# Side-chain changes in an antibody Fv against a YlbF family regulator

The target was a YlbF family regulator from Bacillota: MKQLNHSLDYAKKINDYLLNLEVIKEYQKYEKIIHQDNKIIELEAKIKAYQKKIVNQKANQDENVVETIEEYQKIKNDFENHPIVVNYLYLKEEVDEILQSITSYINGQLLK

The starting Fv, numbered sequentially along each chain, was: VH: QVQLQQSGPRLVRPSQTLSLTCAISGDSITTESIRWSWIRQSPSRGLEWLGRTARLSPSWNKYAVSVESRITVNPDTSRNQFTLQLNSVTPEDTALYYCARAHTRPGAPNLLDYWGQGTLVTVSS VL: QSALTQPASVSGSPGQSITISCTGTSSDTGAIAYVHWYQQHPDKAPKVLLYEVSKRPSGVSSRFSGSKSGNTASLTISGLQAEDQADYHCQSIKSIFIVVFGGGTKLTVL

All structures and binding effects described here were predicted by computation, and none was measured.

## 1. VL I98R

The first candidate carried VL I98R in CDR-L3, and its predicted affinity was higher than that of the start. The isoleucine had made no consistent contact, and the arginine only grazed target Y90. Elsewhere, VH P109 lost target V86, VL S27 lost target N77 and VL I93 lost target N81. These contacts did not explain the gain. The change was carried forward in the new running best.

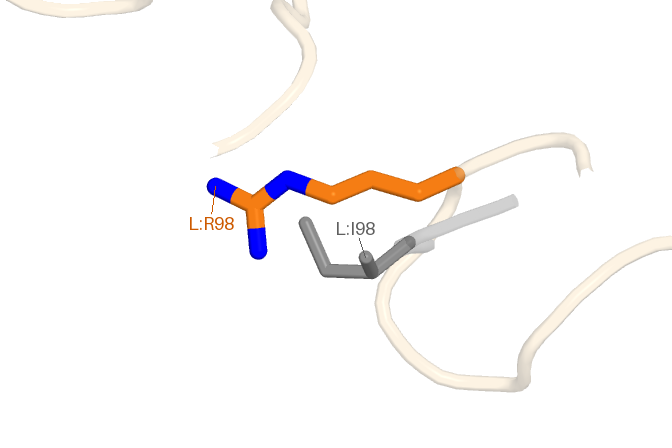
VL I98R, with the old side chain in gray and the new one in orange; target residues, otherwise blue, were too distant to be drawn. Dashes in these pictures mark polar contacts in a single prediction; the description keeps to bonds found in a majority of the models.

## 2. VL F97P

VL F97P, also in CDR-L3, was predicted to weaken binding. The phenylalanine had rested against target L89, Y90 and E93, whereas proline reached only the last two. A few contacts formed elsewhere, but VH R105 lost its salt bridge to target E94 and VH W60 came off target E93. Proline offers less surface and restricts the backbone, so either poorer packing or an altered loop could have been responsible.

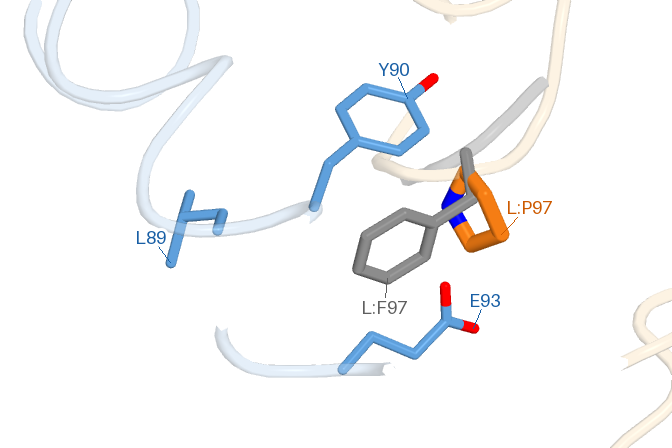
VL F97P beside target L89, Y90 and E93.

## 3. VH R55K

With VH R55K in CDR-H2, the candidate came out behind the running best in the prediction. Like the arginine, the lysine formed a salt bridge with target E94, made a backbone hydrogen bond to target E97 and lay against target I98. However, VH E32 now sat close to target E94, bringing two negative charges together. That repulsion, or the loss of arginine's broader charged group, may have made this conservative change costly.

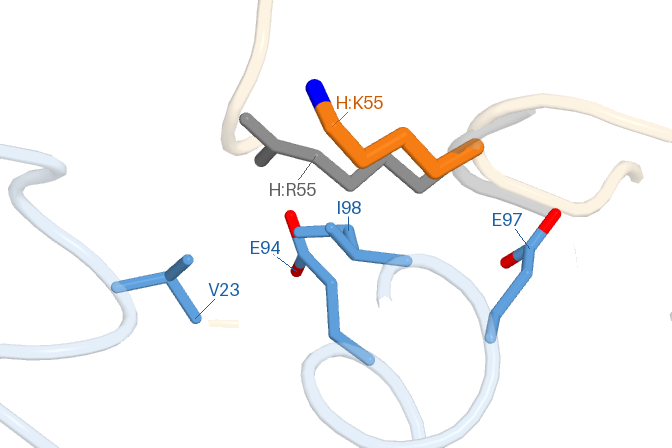
VH R55K with target V23, E94, E97 and I98.

## 4. VH R52H

Predicted affinity was lower for VH R52H in CDR-H2. The arginine had formed a salt bridge with target E93, while the histidine found no lasting partner, and VH R105 also slipped off target V23. Histidine is shorter and mostly uncharged at neutral pH, which probably made it a poorer match for this acidic stretch of helix.

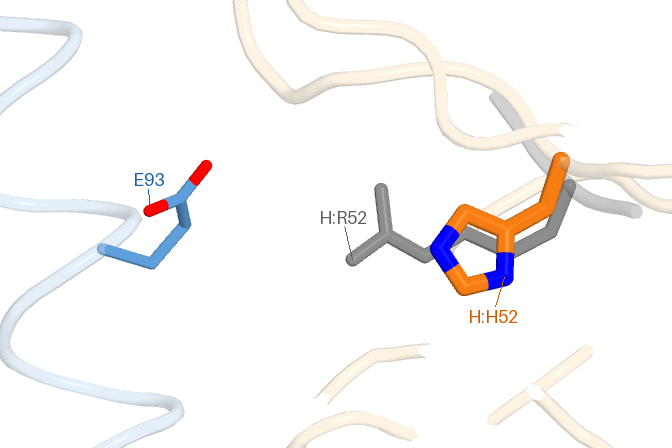
VH R52H and target E93.

## 5. VH S57Y

The CDR-H2 change VH S57Y was predicted to impair binding severely. The backbone hydrogen bond to target E97 survived, and the tyrosine added packing against target S101, so the contacts did not account for the loss. One possibility was that a bulky ring strained a loop lying close against the helix, a cost that an added contact need not repay.

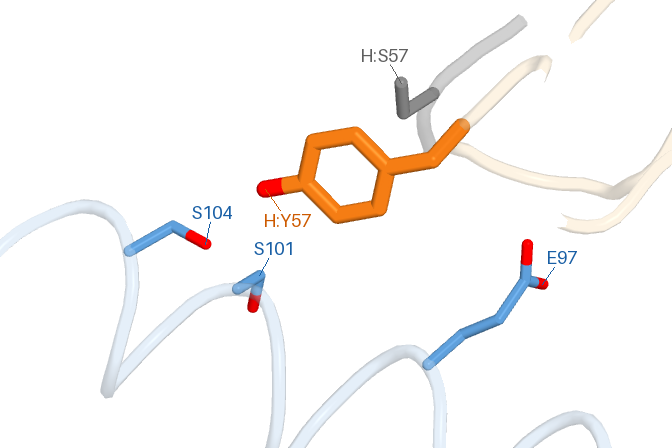
VH S57Y near target E97, S101 and S104.

## 6. VL T29H

VL T29H in CDR-L1 came out behind in the prediction. The threonine had had no regular contact with the target, and the histidine merely brushed target D78. VL S27 regained its backbone hydrogen bond to target N77, but the salt bridge between VH R52 and target E93 disappeared. The histidine seemed to offer little of its own, although the cause of the decline was unclear.

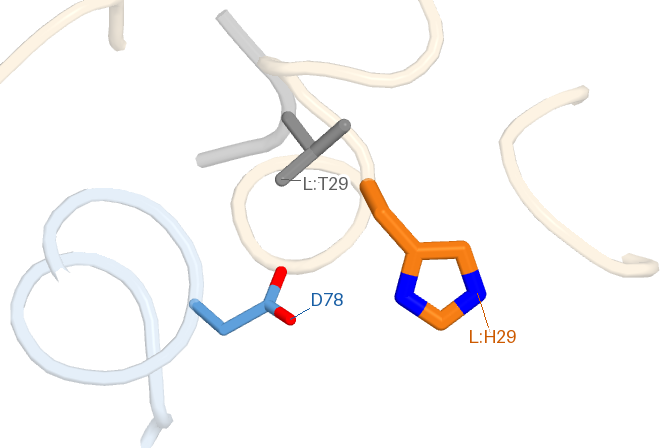
VL T29H near target D78, with the old binder laid onto the new pose.

## 7. VH R105K

In CDR-H3, VH R105K was predicted to weaken binding. The arginine had done two jobs, lying against target V23 and pairing with target E94. The lysine sustained neither, and the bridge from VH R52 to target E93 was lost too. Positive charge alone was apparently insufficient here, perhaps because arginine's longer reach and flat guanidinium group were needed to engage both partners.

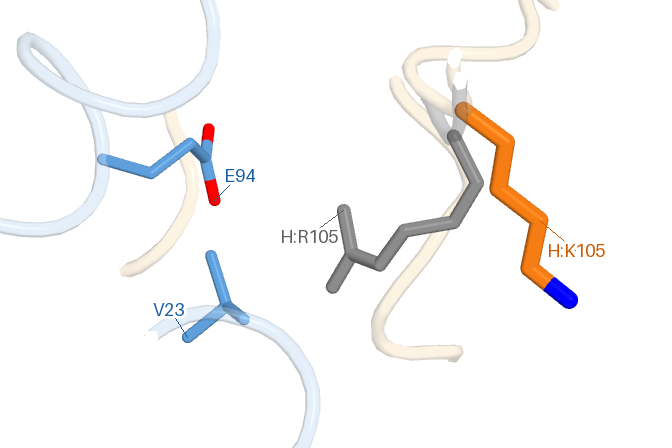
VH R105K with target V23 and E94.

## 8. VH R35A

The candidate with VH R35A in CDR-H1 had far lower predicted affinity. The arginine had formed a salt bridge with target E94. With alanine, the Fv could not be placed reliably on the target, so no new contacts could be described. This suggested that the bridge helped anchor the complex, even though VH R55 and VH R105 paired with the same glutamate.

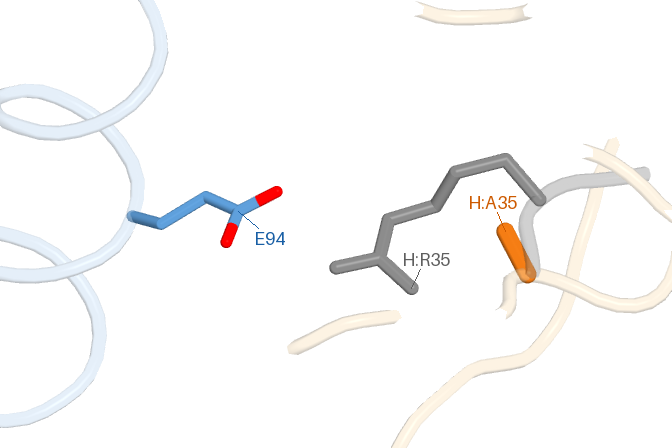
VH R35A and target E94.

## 9. VH P109I

VH P109I in CDR-H3 was predicted to strengthen binding. In the running best, the proline had touched only target Y90, whereas the isoleucine spread across target V86, N87 and Y90. A larger aliphatic side chain plausibly suited this largely nonpolar patch, and removing proline may also have relaxed the loop. The gain came despite loss of the bridge from VH R52 to target E93, and the change joined VL I98R in the running best.

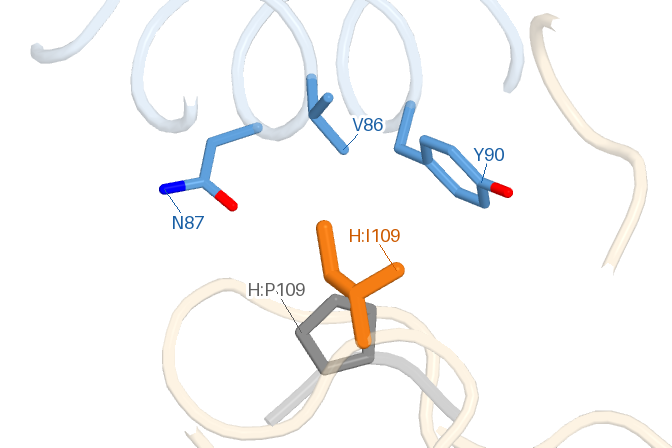
VH P109I beside target V86, N87 and Y90.

## 10. VH S33F

Predicted affinity was about the same with VH S33F in CDR-H1. The serine had lacked a stable contact, while the phenylalanine met target E22, V23, E26 and L91 and made a backbone hydrogen bond to target E94. Its neighbour VH E32 also gained contacts. In exchange, VH R55 left target I98, and VH K62 lost its packing and salt bridge with target E93. Gains and losses may have cancelled, and the change was not kept.

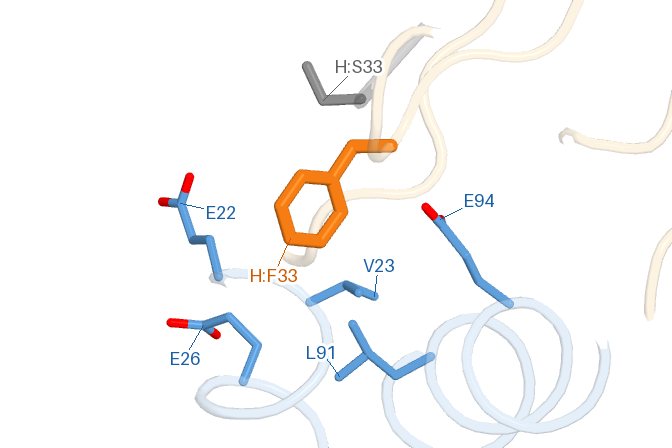
VH S33F among target E22, V23, E26, L91 and E94.

## 11. VH I109Y

VH I109Y put the candidate behind the running best in the prediction. The tyrosine retained the isoleucine's contacts with target N87 and Y90 but not with target V86. In addition, VL A33 parted from target N81 and VL I96 from target E80. The large, polar-tipped ring probably fitted this CDR-H3 site less well than a compact aliphatic group, and the isoleucine stayed.

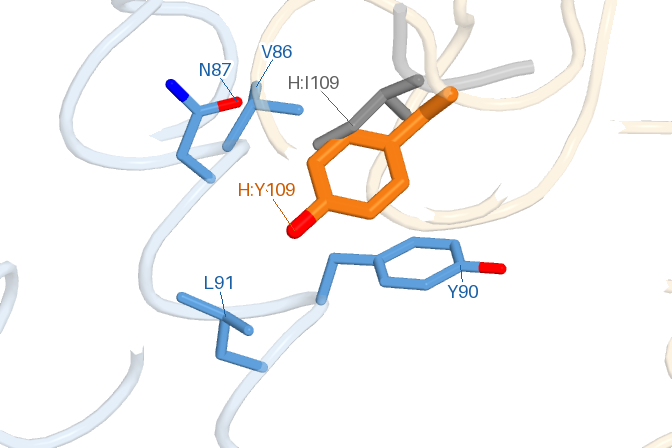
VH I109Y with target V86, N87, Y90 and L91.

## 12. VL I93L

The CDR-L3 change VL I93L was predicted to improve binding. The isoleucine had contacted target V86 alone, and the leucine reached target Y90 as well. VL I96 also gained that tyrosine, while VH R52 replaced VH K62 as the salt-bridge partner of target E93. Since the two side chains are isomers, the benefit probably came from shape, with a shifted branch allowing closer packing. This candidate became the running best.

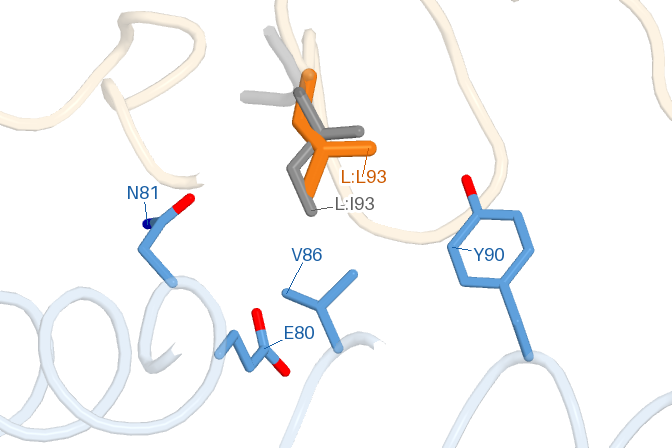
VL I93L near target E80, N81, V86 and Y90.

## 13. VH I109L

VH I109L in CDR-H3 left predicted affinity essentially unchanged. Of the isoleucine's partners, target V86, N87 and Y90, the leucine kept only the last. Meanwhile VH K62 paired with target E93 again and VH P106 reached target E26. Because leucine matched isoleucine with less contact, medium size and aliphatic character seemed to matter more here than any particular extra partner. The running best kept its isoleucine.

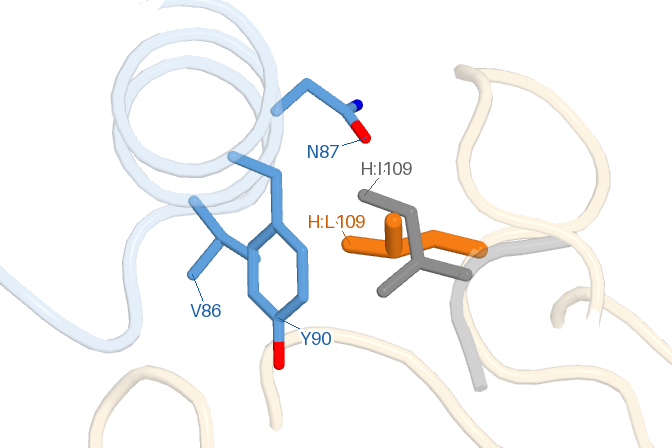
VH I109L beside target V86, N87 and Y90.

## 14. VL I96V

Shortening a CDR-L3 side chain through VL I96V lowered predicted affinity. The isoleucine had spanned target V86, L89 and Y90, but the valine held only L89. VL L93 also lost target Y90, and the bridge to target E93 passed from VH R52 to VH K62. Removing a single carbon appeared to loosen the surrounding hydrophobic cluster.

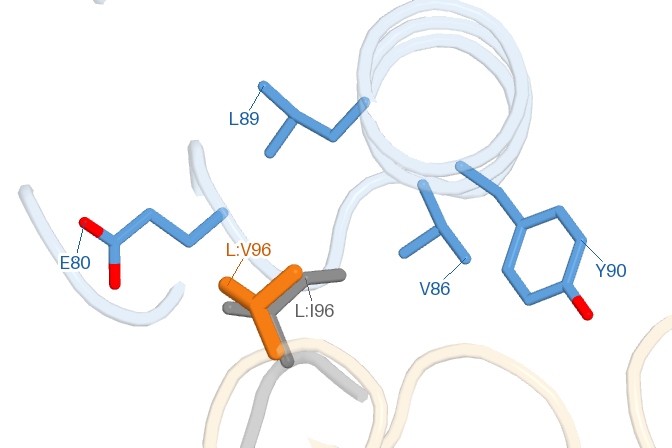
VL I96V with target E80, V86, L89 and Y90.

## 15. VL A31R

VL A31R in CDR-L1 was predicted to impair binding. The arginine preserved the alanine's contact with target N81 and added packing and a salt bridge with target D78. However, VL L93 and VL I96 both came away from target Y90, and VH K62 took over from VH R52 at target E93. The new charge pair probably did not compensate for the disturbed packing.

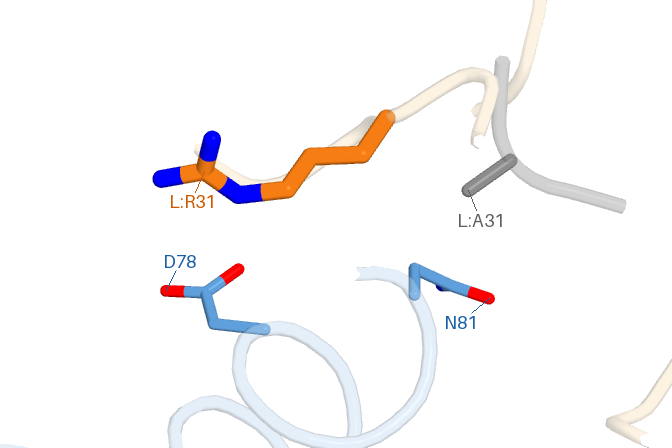
VL A31R near target D78 and N81, with the old binder laid onto the new pose.

## The overall best and what the predictions favored

The overall best was candidate 12, which combined VL I98R, VH P109I and VL I93L. Its predicted affinity was far higher than that of the start, and its interface was modelled with confidence.

Its sequence was: VH: QVQLQQSGPRLVRPSQTLSLTCAISGDSITTESIRWSWIRQSPSRGLEWLGRTARLSPSWNKYAVSVESRITVNPDTSRNQFTLQLNSVTPEDTALYYCARAHTRPGAINLLDYWGQGTLVTVSS VL: QSALTQPASVSGSPGQSITISCTGTSSDTGAIAYVHWYQQHPDKAPKVLLYEVSKRPSGVSSRFSGSKSGNTASLTISGLQAEDQADYHCQSLKSIFRVVFGGGTKLTVL

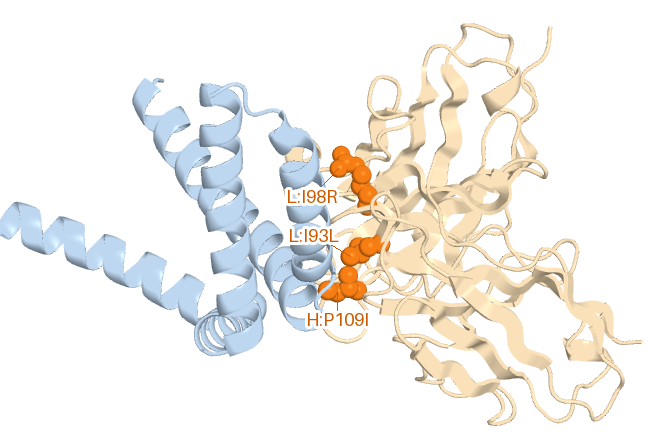
The whole final complex, with the target in pale blue, the binder in pale orange and the side chains changed by VL I98R, VH P109I and VL I93L as orange spheres.

Against the target's acidic helical surface, the predictions favored arginine: VH R35, R55 and R105 around target E94, and VH R52 near target E93, although that last bridge came and went. Target E97 took backbone hydrogen bonds from VH R55, L56 and S57, with VH W60 packed alongside, and the small serine was much preferred to tyrosine.

Around target V86, L89 and Y90, they favored closely fitting hydrophobic side chains: isoleucine or leucine at VH 109, leucine at VL 93, isoleucine at VL 96 and phenylalanine at VL 97. Arginine was preferred to isoleucine at VL 98, for no evident structural reason.

The predictions argued against replacing the VH arginines, even with lysine where that was tried, and against tyrosine at VH 109, proline at VH 109 or VL 97, and a shorter side chain at VL 96. Larger residues that reached for new partners from VH 33, VL 29 or VL 31 brought no predicted benefit, so an added contact had to be weighed against those it displaced.